# Side chains at a nanobody interface with a DUF1902 protein

The target was a DUF1902 domain-containing protein from Oxalobacteraceae: MNVSDIELRAWTQIALTSHITPRVRSISIDTDMPSNNMLFRVYSDGALHESALEALNCAVTEIQAGLGCNVKEEYIDLPEPEPMSYLRLVVYARCEDAWVNRDA

The starting binder was a 120-residue nanobody: QVQLQESGGGLVQPGGSLRLSCAASGFTGEDLEDNWVRQAPEKGLEWVSAITAEYGRTYYKDSVKGRFTVSRDNAKNTLYLQMNSLKPEDAAQYYCAKIVETRGRGRYYRGQGTQVTVSS

Predicted starting complex, target first:
Amino acid sequence: MNVSDIELRAWTQIALTSHITPRVRSISIDTDMPSNNMLFRVYSDGALHESALEALNCAVTEIQAGLGCNVKEEYIDLPEPEPMSYLRLVVYARCEDAWVNRDA
Amino acid sequence: QVQLQESGGGLVQPGGSLRLSCAASGFTGEDLEDNWVRQAPEKGLEWVSAITAEYGRTYYKDSVKGRFTVSRDNAKNTLYLQMNSLKPEDAAQYYCAKIVETRGRGRYYRGQGTQVTVSS
């Protein structure tokens, strides 16, 4: 697999459209070109329900077909406000700071 | 049973160096990633650096990039953070954290921390 980071973002973000549920905190990816593999990391605010996992699995299937790669999924239960460690490319991040109730 | 033991903290002057260590034991799942996070007195927990199990990639917060180096000795099951050119804003309690997957579920573990103080 030899694609640019722009193409990786485009393919993954398009595939994720309508498949991200509210407890998902972030999704990030990294690739290993020699092995044709993608690491797909999901942080969630508590464990995801099976239906939320199924939605993400649909997106992963589209990514695999579009890029011609294998995806290894990582689902990590890390509730807010624990700091997340992103992989190289962040393709989704839940807005956690801007909704706090402050006068500004 | 599971244990993360940080060491190597201390007092240094600005521009100094420290090497933190984190010994891990008792973990039986699949390693996903090791992290360094820190907490300064006026701030919440802040992610600093990571090294992934898959592909062995290293990642750094922008403010420490070029000054800090994360590494891992798999034979000793030990995570390291080499901190060079330390600044007063780096002063914090430093924690190692490990993400381990068991039966498709990643779980996060954090140690007790080691104190880094930067002052003249």

Every structure and binding effect described here was computed, not measured. Residues are numbered sequentially along each chain, not by an antibody scheme.

The site combined strands and loops. The target's strands presented hydrophobic L39, Y43 and I76 among charged D30, D32, R41, K72 and D77, and mainly faced the binder's three variable loops, the CDRs. A target loop running from L78 to R88 met both CDR and framework residues. Each step was compared with the baseline, the best design up to that point.

## CDR1 and CDR3

What was modeled in the first step was L32K with N35R and Y59F, and the combination appeared to impair binding severely. Binder L32 had rested against target E74 and I76, while binder N35 and Y59 had formed hydrogen bonds to target S85 and D30, respectively. The variant could not be placed reliably on the target, so its contacts were unknown. Phenylalanine lacks tyrosine's hydroxyl, and the new arginine may have been repelled by target R41, but no single mutation could be blamed.

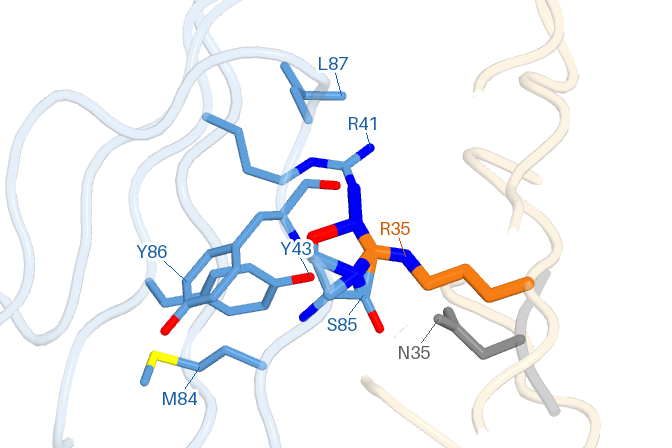
Binder N35R near target R41, Y43 and S85, with the old side chain in gray, the new one in orange and target residues in blue. Here and below, any dashes link polar atoms that lie close in one sampled model; the text goes by what most predictions agree on, which may be fewer bonds.

When the binder was given L32Y and E33W, it was predicted to bind far worse. Binder E33 had formed a salt bridge with target R41 and a hydrogen bond with target S85. No dependable pose emerged for the variant. Losing that charge pair while fitting in adjacent bulky rings was a plausible cause.

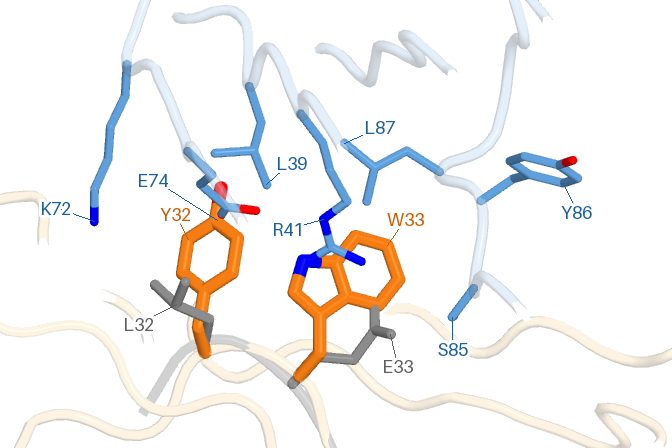
Binder E33W and L32Y laid onto the baseline pose, beside target R41, E74 and S85.

With L32T, R105L and Y108M adopted, the target was expected to be held much more weakly. In the baseline, binder L32 lay against target E74 and I76, binder R105 grazed target A47 and Y75, and binder Y108 leaned on target L78. The variant's placement was uncertain, leaving the three effects unresolved.

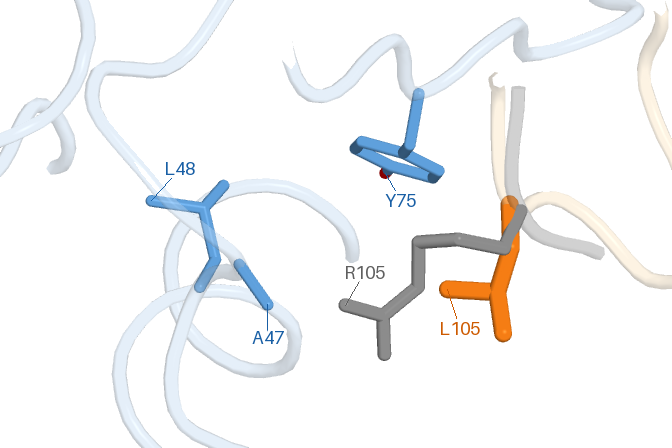
Binder R105L superimposed on the baseline pose, near target A47, L48 and Y75.

The next step modeled I99K alone, and it appeared to weaken binding sharply. Binder I99 had nestled against target Y43 and I76, and the lysine variant gave no trustworthy pose. A charged amine is costly to remove from water without an acidic partner, which probably made it a poor match for this hydrophobic patch.

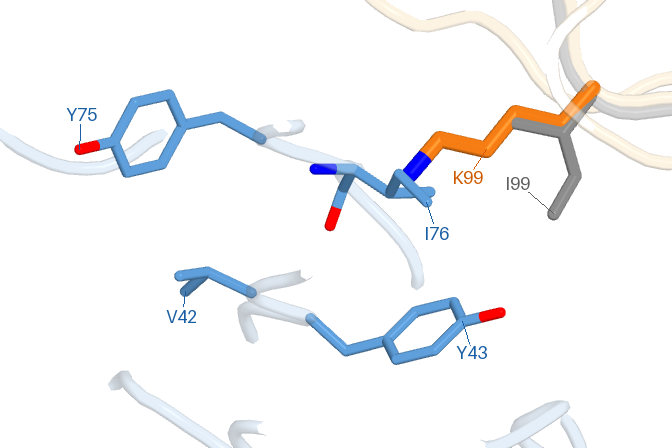
Binder I99K laid onto the baseline pose, facing target Y43 and I76.

## CDR2 and the tip of CDR3

Given R57Y, the binder was predicted to bind about as well as before. Binder R57 had formed a salt bridge with target D30 and a hydrogen bond to the backbone of target T31, but it also sat near the positive target R88. Tyrosine instead lay against target D30 and hydrogen-bonded to target D32. These contacts, with relief from repulsion, may have offset the lost ones. The starting design remained the baseline.

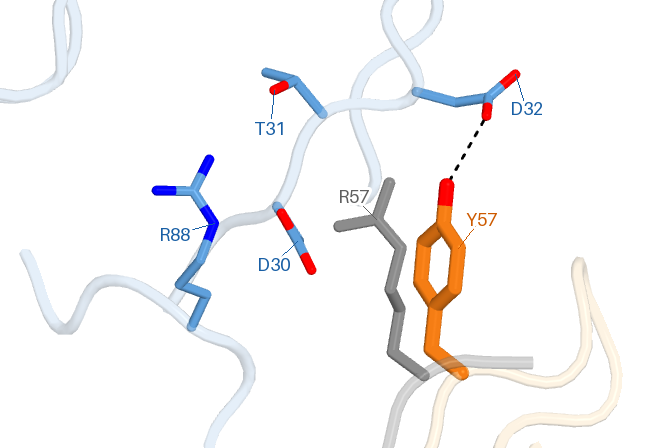
Binder R57Y among target D30, T31, D32 and R88.

Were T52D, Y55F and R103G adopted, the prediction was that the target would be held far more tightly. Binder Y55 had touched target D32 and L39, whereas F55 also reached target D30, T31 and N37. Dropping the hydroxyl may have let the ring settle more fully against the strands. Binder position 52 made only glancing contacts before and after, and position 103 had no steady partner. Elsewhere, binder R57 gained packing against target D30, and binder L32 lost it against target I76. All three mutations entered the baseline, although this step alone could not divide the credit.

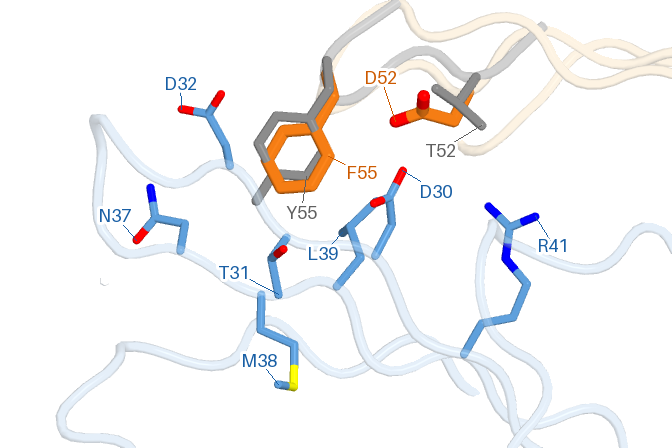
Binder Y55F and T52D with target D30, T31, D32, N37, L39 and R41.

What was modeled next was R57Y with R105K, and the pair appeared to impair binding greatly. Binder R57 by then formed salt bridges with both target D30 and D32, and binder R105 rested on target D77. The variant had no reliable pose. R57Y had been neutral earlier, so either that arginine mattered more in the new baseline, or R105K was costly, or both.

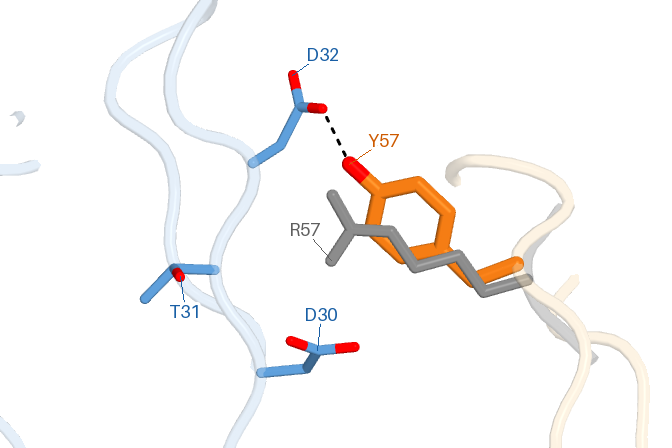
Binder R57Y beside target D30, T31 and D32.

When the binder received E54W, Y59F and G104R, its computed binding was far worse. Binder W54 kept contact with target L39 but merely lay against target K72, where glutamate had formed a salt bridge. Binder F59 lost the tyrosine's hydrogen bond to target D30 and its packing against target L87 and R88. Binder R104 only brushed target N57 and Y75, and binder R57 lost its packing against target D30. New links from binder E101 to target K72 and from binder R105 to the backbone of target L48 apparently did not compensate.

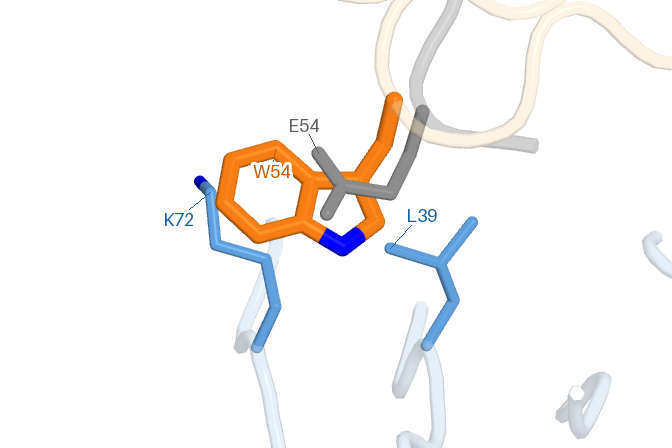
Binder E54W next to target L39 and K72.

With F55Y adopted, the target was expected to be held much more loosely. The phenylalanine had fitted broadly against target D30 to D32, N37 and L39, and restoring the hydroxyl left no convincing pose. This single reversal showed that position 55 mattered to the baseline, perhaps because a polar ring tip did not suit that close fit.

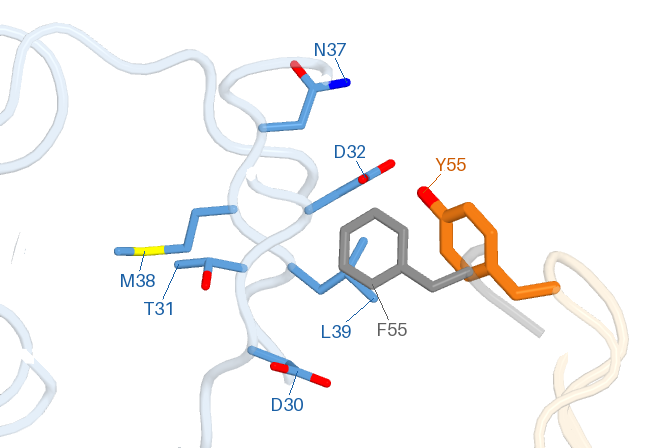
Binder F55Y with target D30 to D32 and N37 to L39.

Modeled together, N35Q and Y59W appeared to damage binding heavily. The original binder residues had hydrogen-bonded to target S85 and D30, respectively, and the variant could not be positioned with confidence. Both replacements were larger, so they may have upset the spacing those bonds required despite their related chemistry.

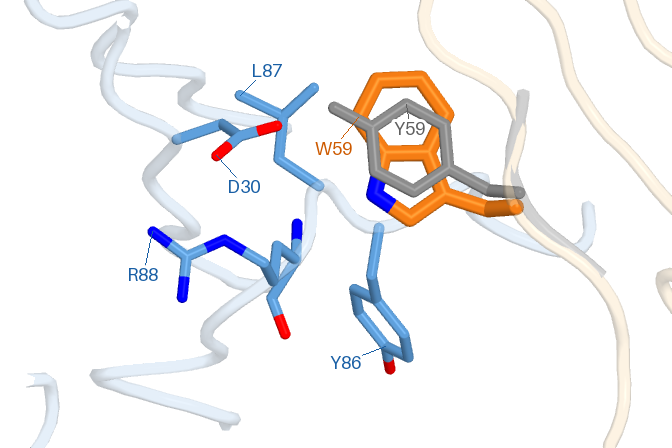
Binder Y59W overlaid on the baseline pose, near target D30, L87 and R88.

Given R105S, the binder was predicted to bind worse. Binder R105 had lain against target D77, while serine only skimmed target Y75 and D77. A long, positive side chain probably suited this acidic spot better than a short, neutral one, and the baseline kept its arginine.

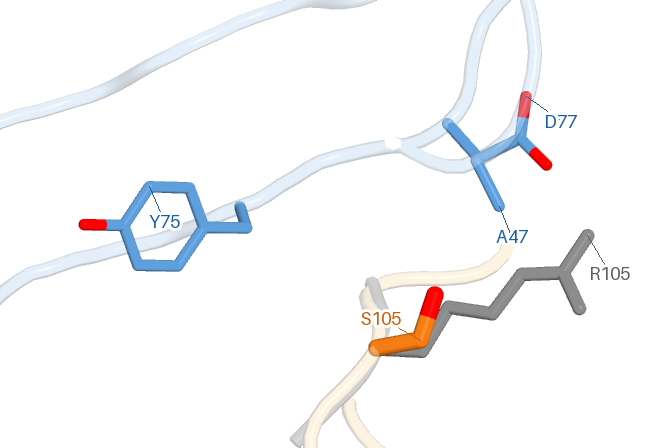
Binder R105S near target A47, Y75 and D77.

Were D52T and F55W adopted, the target was expected to be held more tightly. Binder W55 kept the phenylalanine's partners and added target M38, while the restored binder T52 only grazed target R41 and L87. Binder R105 gained contact with target A47, and binder R57 lost both its packing against target D30 and its closeness to target R88. The broader indole ring offered a plausible explanation, although the two mutations were not separated. Both were carried forward.

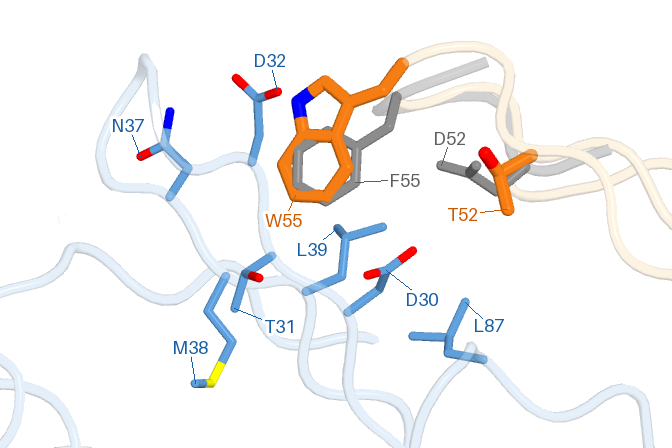
Binder F55W and D52T with target D30 to D32, N37 to L39 and L87.

The mutation modeled next was E54I, and it appeared to leave binding essentially unaffected. Isoleucine kept the contact with target L39 but gave up the salt bridge to target K72. That charge pair may have contributed little, or a better hydrophobic match may have replaced it. The baseline retained E54.

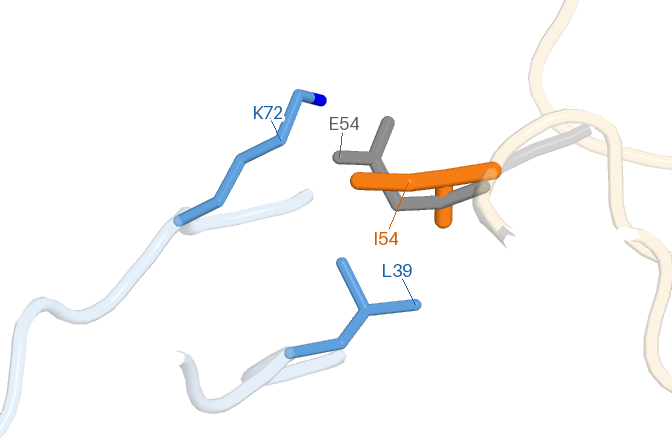
Binder E54I beside target L39 and K72.

## The flanks of CDR3 and the CDR2 face

When the binder was given Y108L, it was predicted to bind better. Both side chains rested against target L78, so the contacts did not explain the gain. A compact aliphatic group may simply have fitted that leucine more comfortably. Y108L joined the baseline.

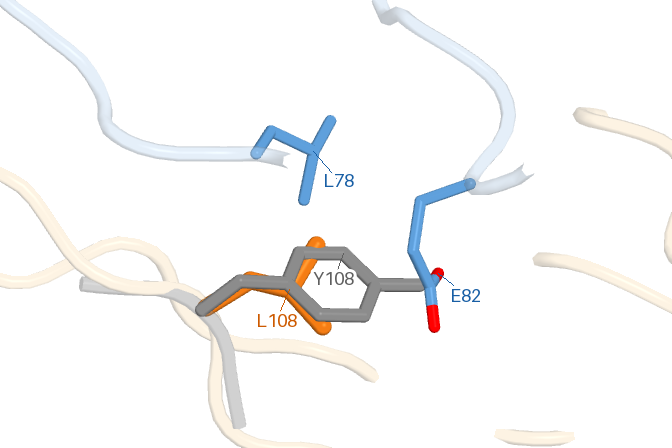
Binder Y108L near target L78 and E82.

With W55F and I99R adopted, the modeled hold on the target was far weaker. Binder W55 had spread across the strands bearing target D32 and M38, and binder I99 had touched target I76. No reliable pose remained. Because phenylalanine had been tolerated earlier and I99K had not, the charge at binder position 99 was the likelier main cause.

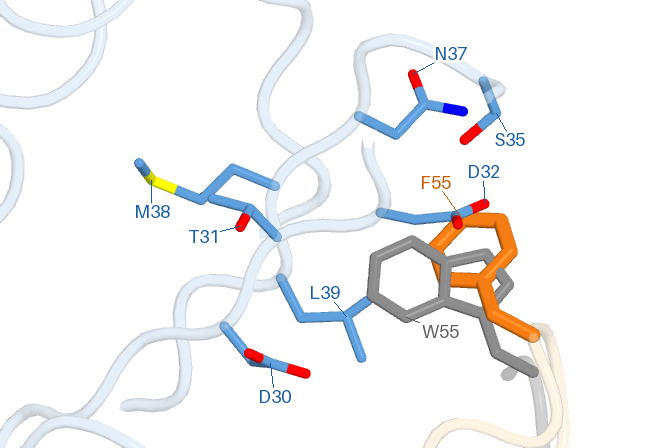
Binder W55F among target D30, D32, N37, M38 and L39.

What was modeled in the following step was W55Y, and it appeared to impair binding greatly. Tyrosine still lay against target D32 and L39 and formed a hydrogen bond to target N37, but it lost the packing against target D30, T31, N37 and M38. Broad surface contact seemed to be worth more here than an added polar bond.

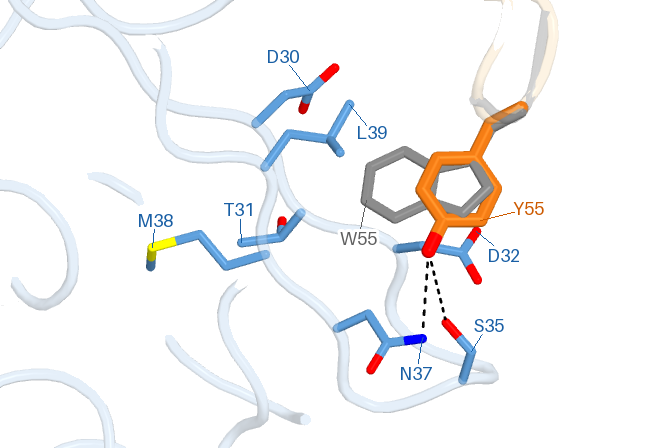
Binder W55Y with target D30 to D32 and N37 to L39.

Given A50R, the binder was expected to bind much worse. The small binder A50 had only just reached target S85. Arginine formed a hydrogen bond to the backbone of target Y86 but brought its charge close to target R41. Binder N35 also lost its hydrogen bond to target S85, and binder E33 and L45 lost their packing against target R41 and P83, respectively. Crowding and repulsion probably disturbed the surrounding interface, and the baseline kept alanine.

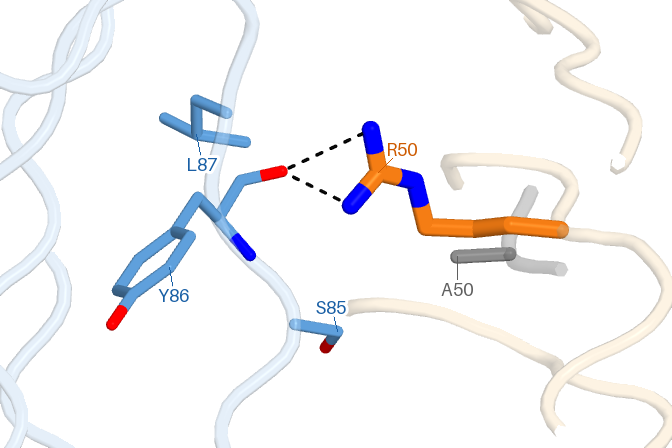
Binder A50R beside target S85, Y86 and L87.

## The interface as a whole

The best design of the series differed from the start by Y55W, R103G and Y108L. It had a confidently modeled interface and was predicted to bind far better than the starting nanobody.

Its sequence was: QVQLQESGGGLVQPGGSLRLSCAASGFTGEDLEDNWVRQAPEKGLEWVSAITAEWGRTYYKDSVKGRFTVSRDNAKNTLYLQMNSLKPEDAAQYYCAKIVETGGRGRLYRGQGTQVTVSS

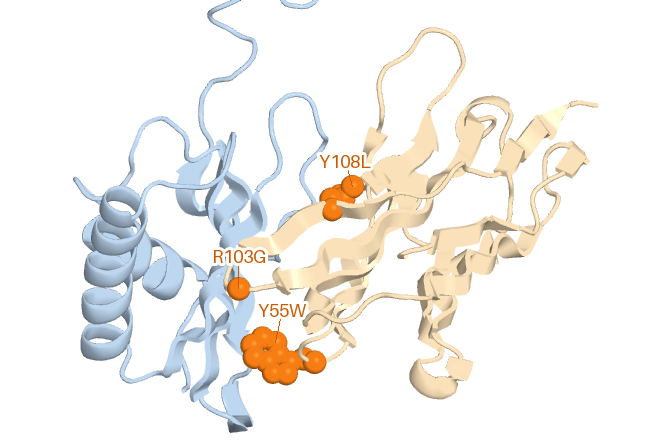
The whole complex, with the target in pale blue, the binder in pale orange and the side chains that differ from the start as orange spheres.

For this target, the predictions favored a broad aromatic ring without a hydroxyl at binder position 55, lying across target D30 to D32 and N37 to L39. Tryptophan and phenylalanine each outranked tyrosine in direct comparisons. In CDR3, they favored aliphatic side chains, with binder I99 against target I76 and binder L108 against target L78, along with binder R105 beside target D77. Binder G106 paired its backbone with those of target Y75 and D77, while the contribution of R103G was never isolated.

The favored design also kept a polar network. Binder E33 paired with target R41, binder N35 and W47 bonded to target S85, and binder R57 and Y59 engaged the acidic patch around target D30. Binder E30 and R110 formed salt bridges with target K72 and E82, and binder L32 supplied packing against target E74 and I76. Most of these positions were changed only in combination or not at all, so their individual importance stayed uncertain. Isoleucine was tolerated at binder position 54, as was tyrosine at 57 in the starting design.

The predictions argued against giving the binder a positive charge at 99, tyrosine at 55, a short serine at 105, or a bulky, positive residue at 50, close to target R41.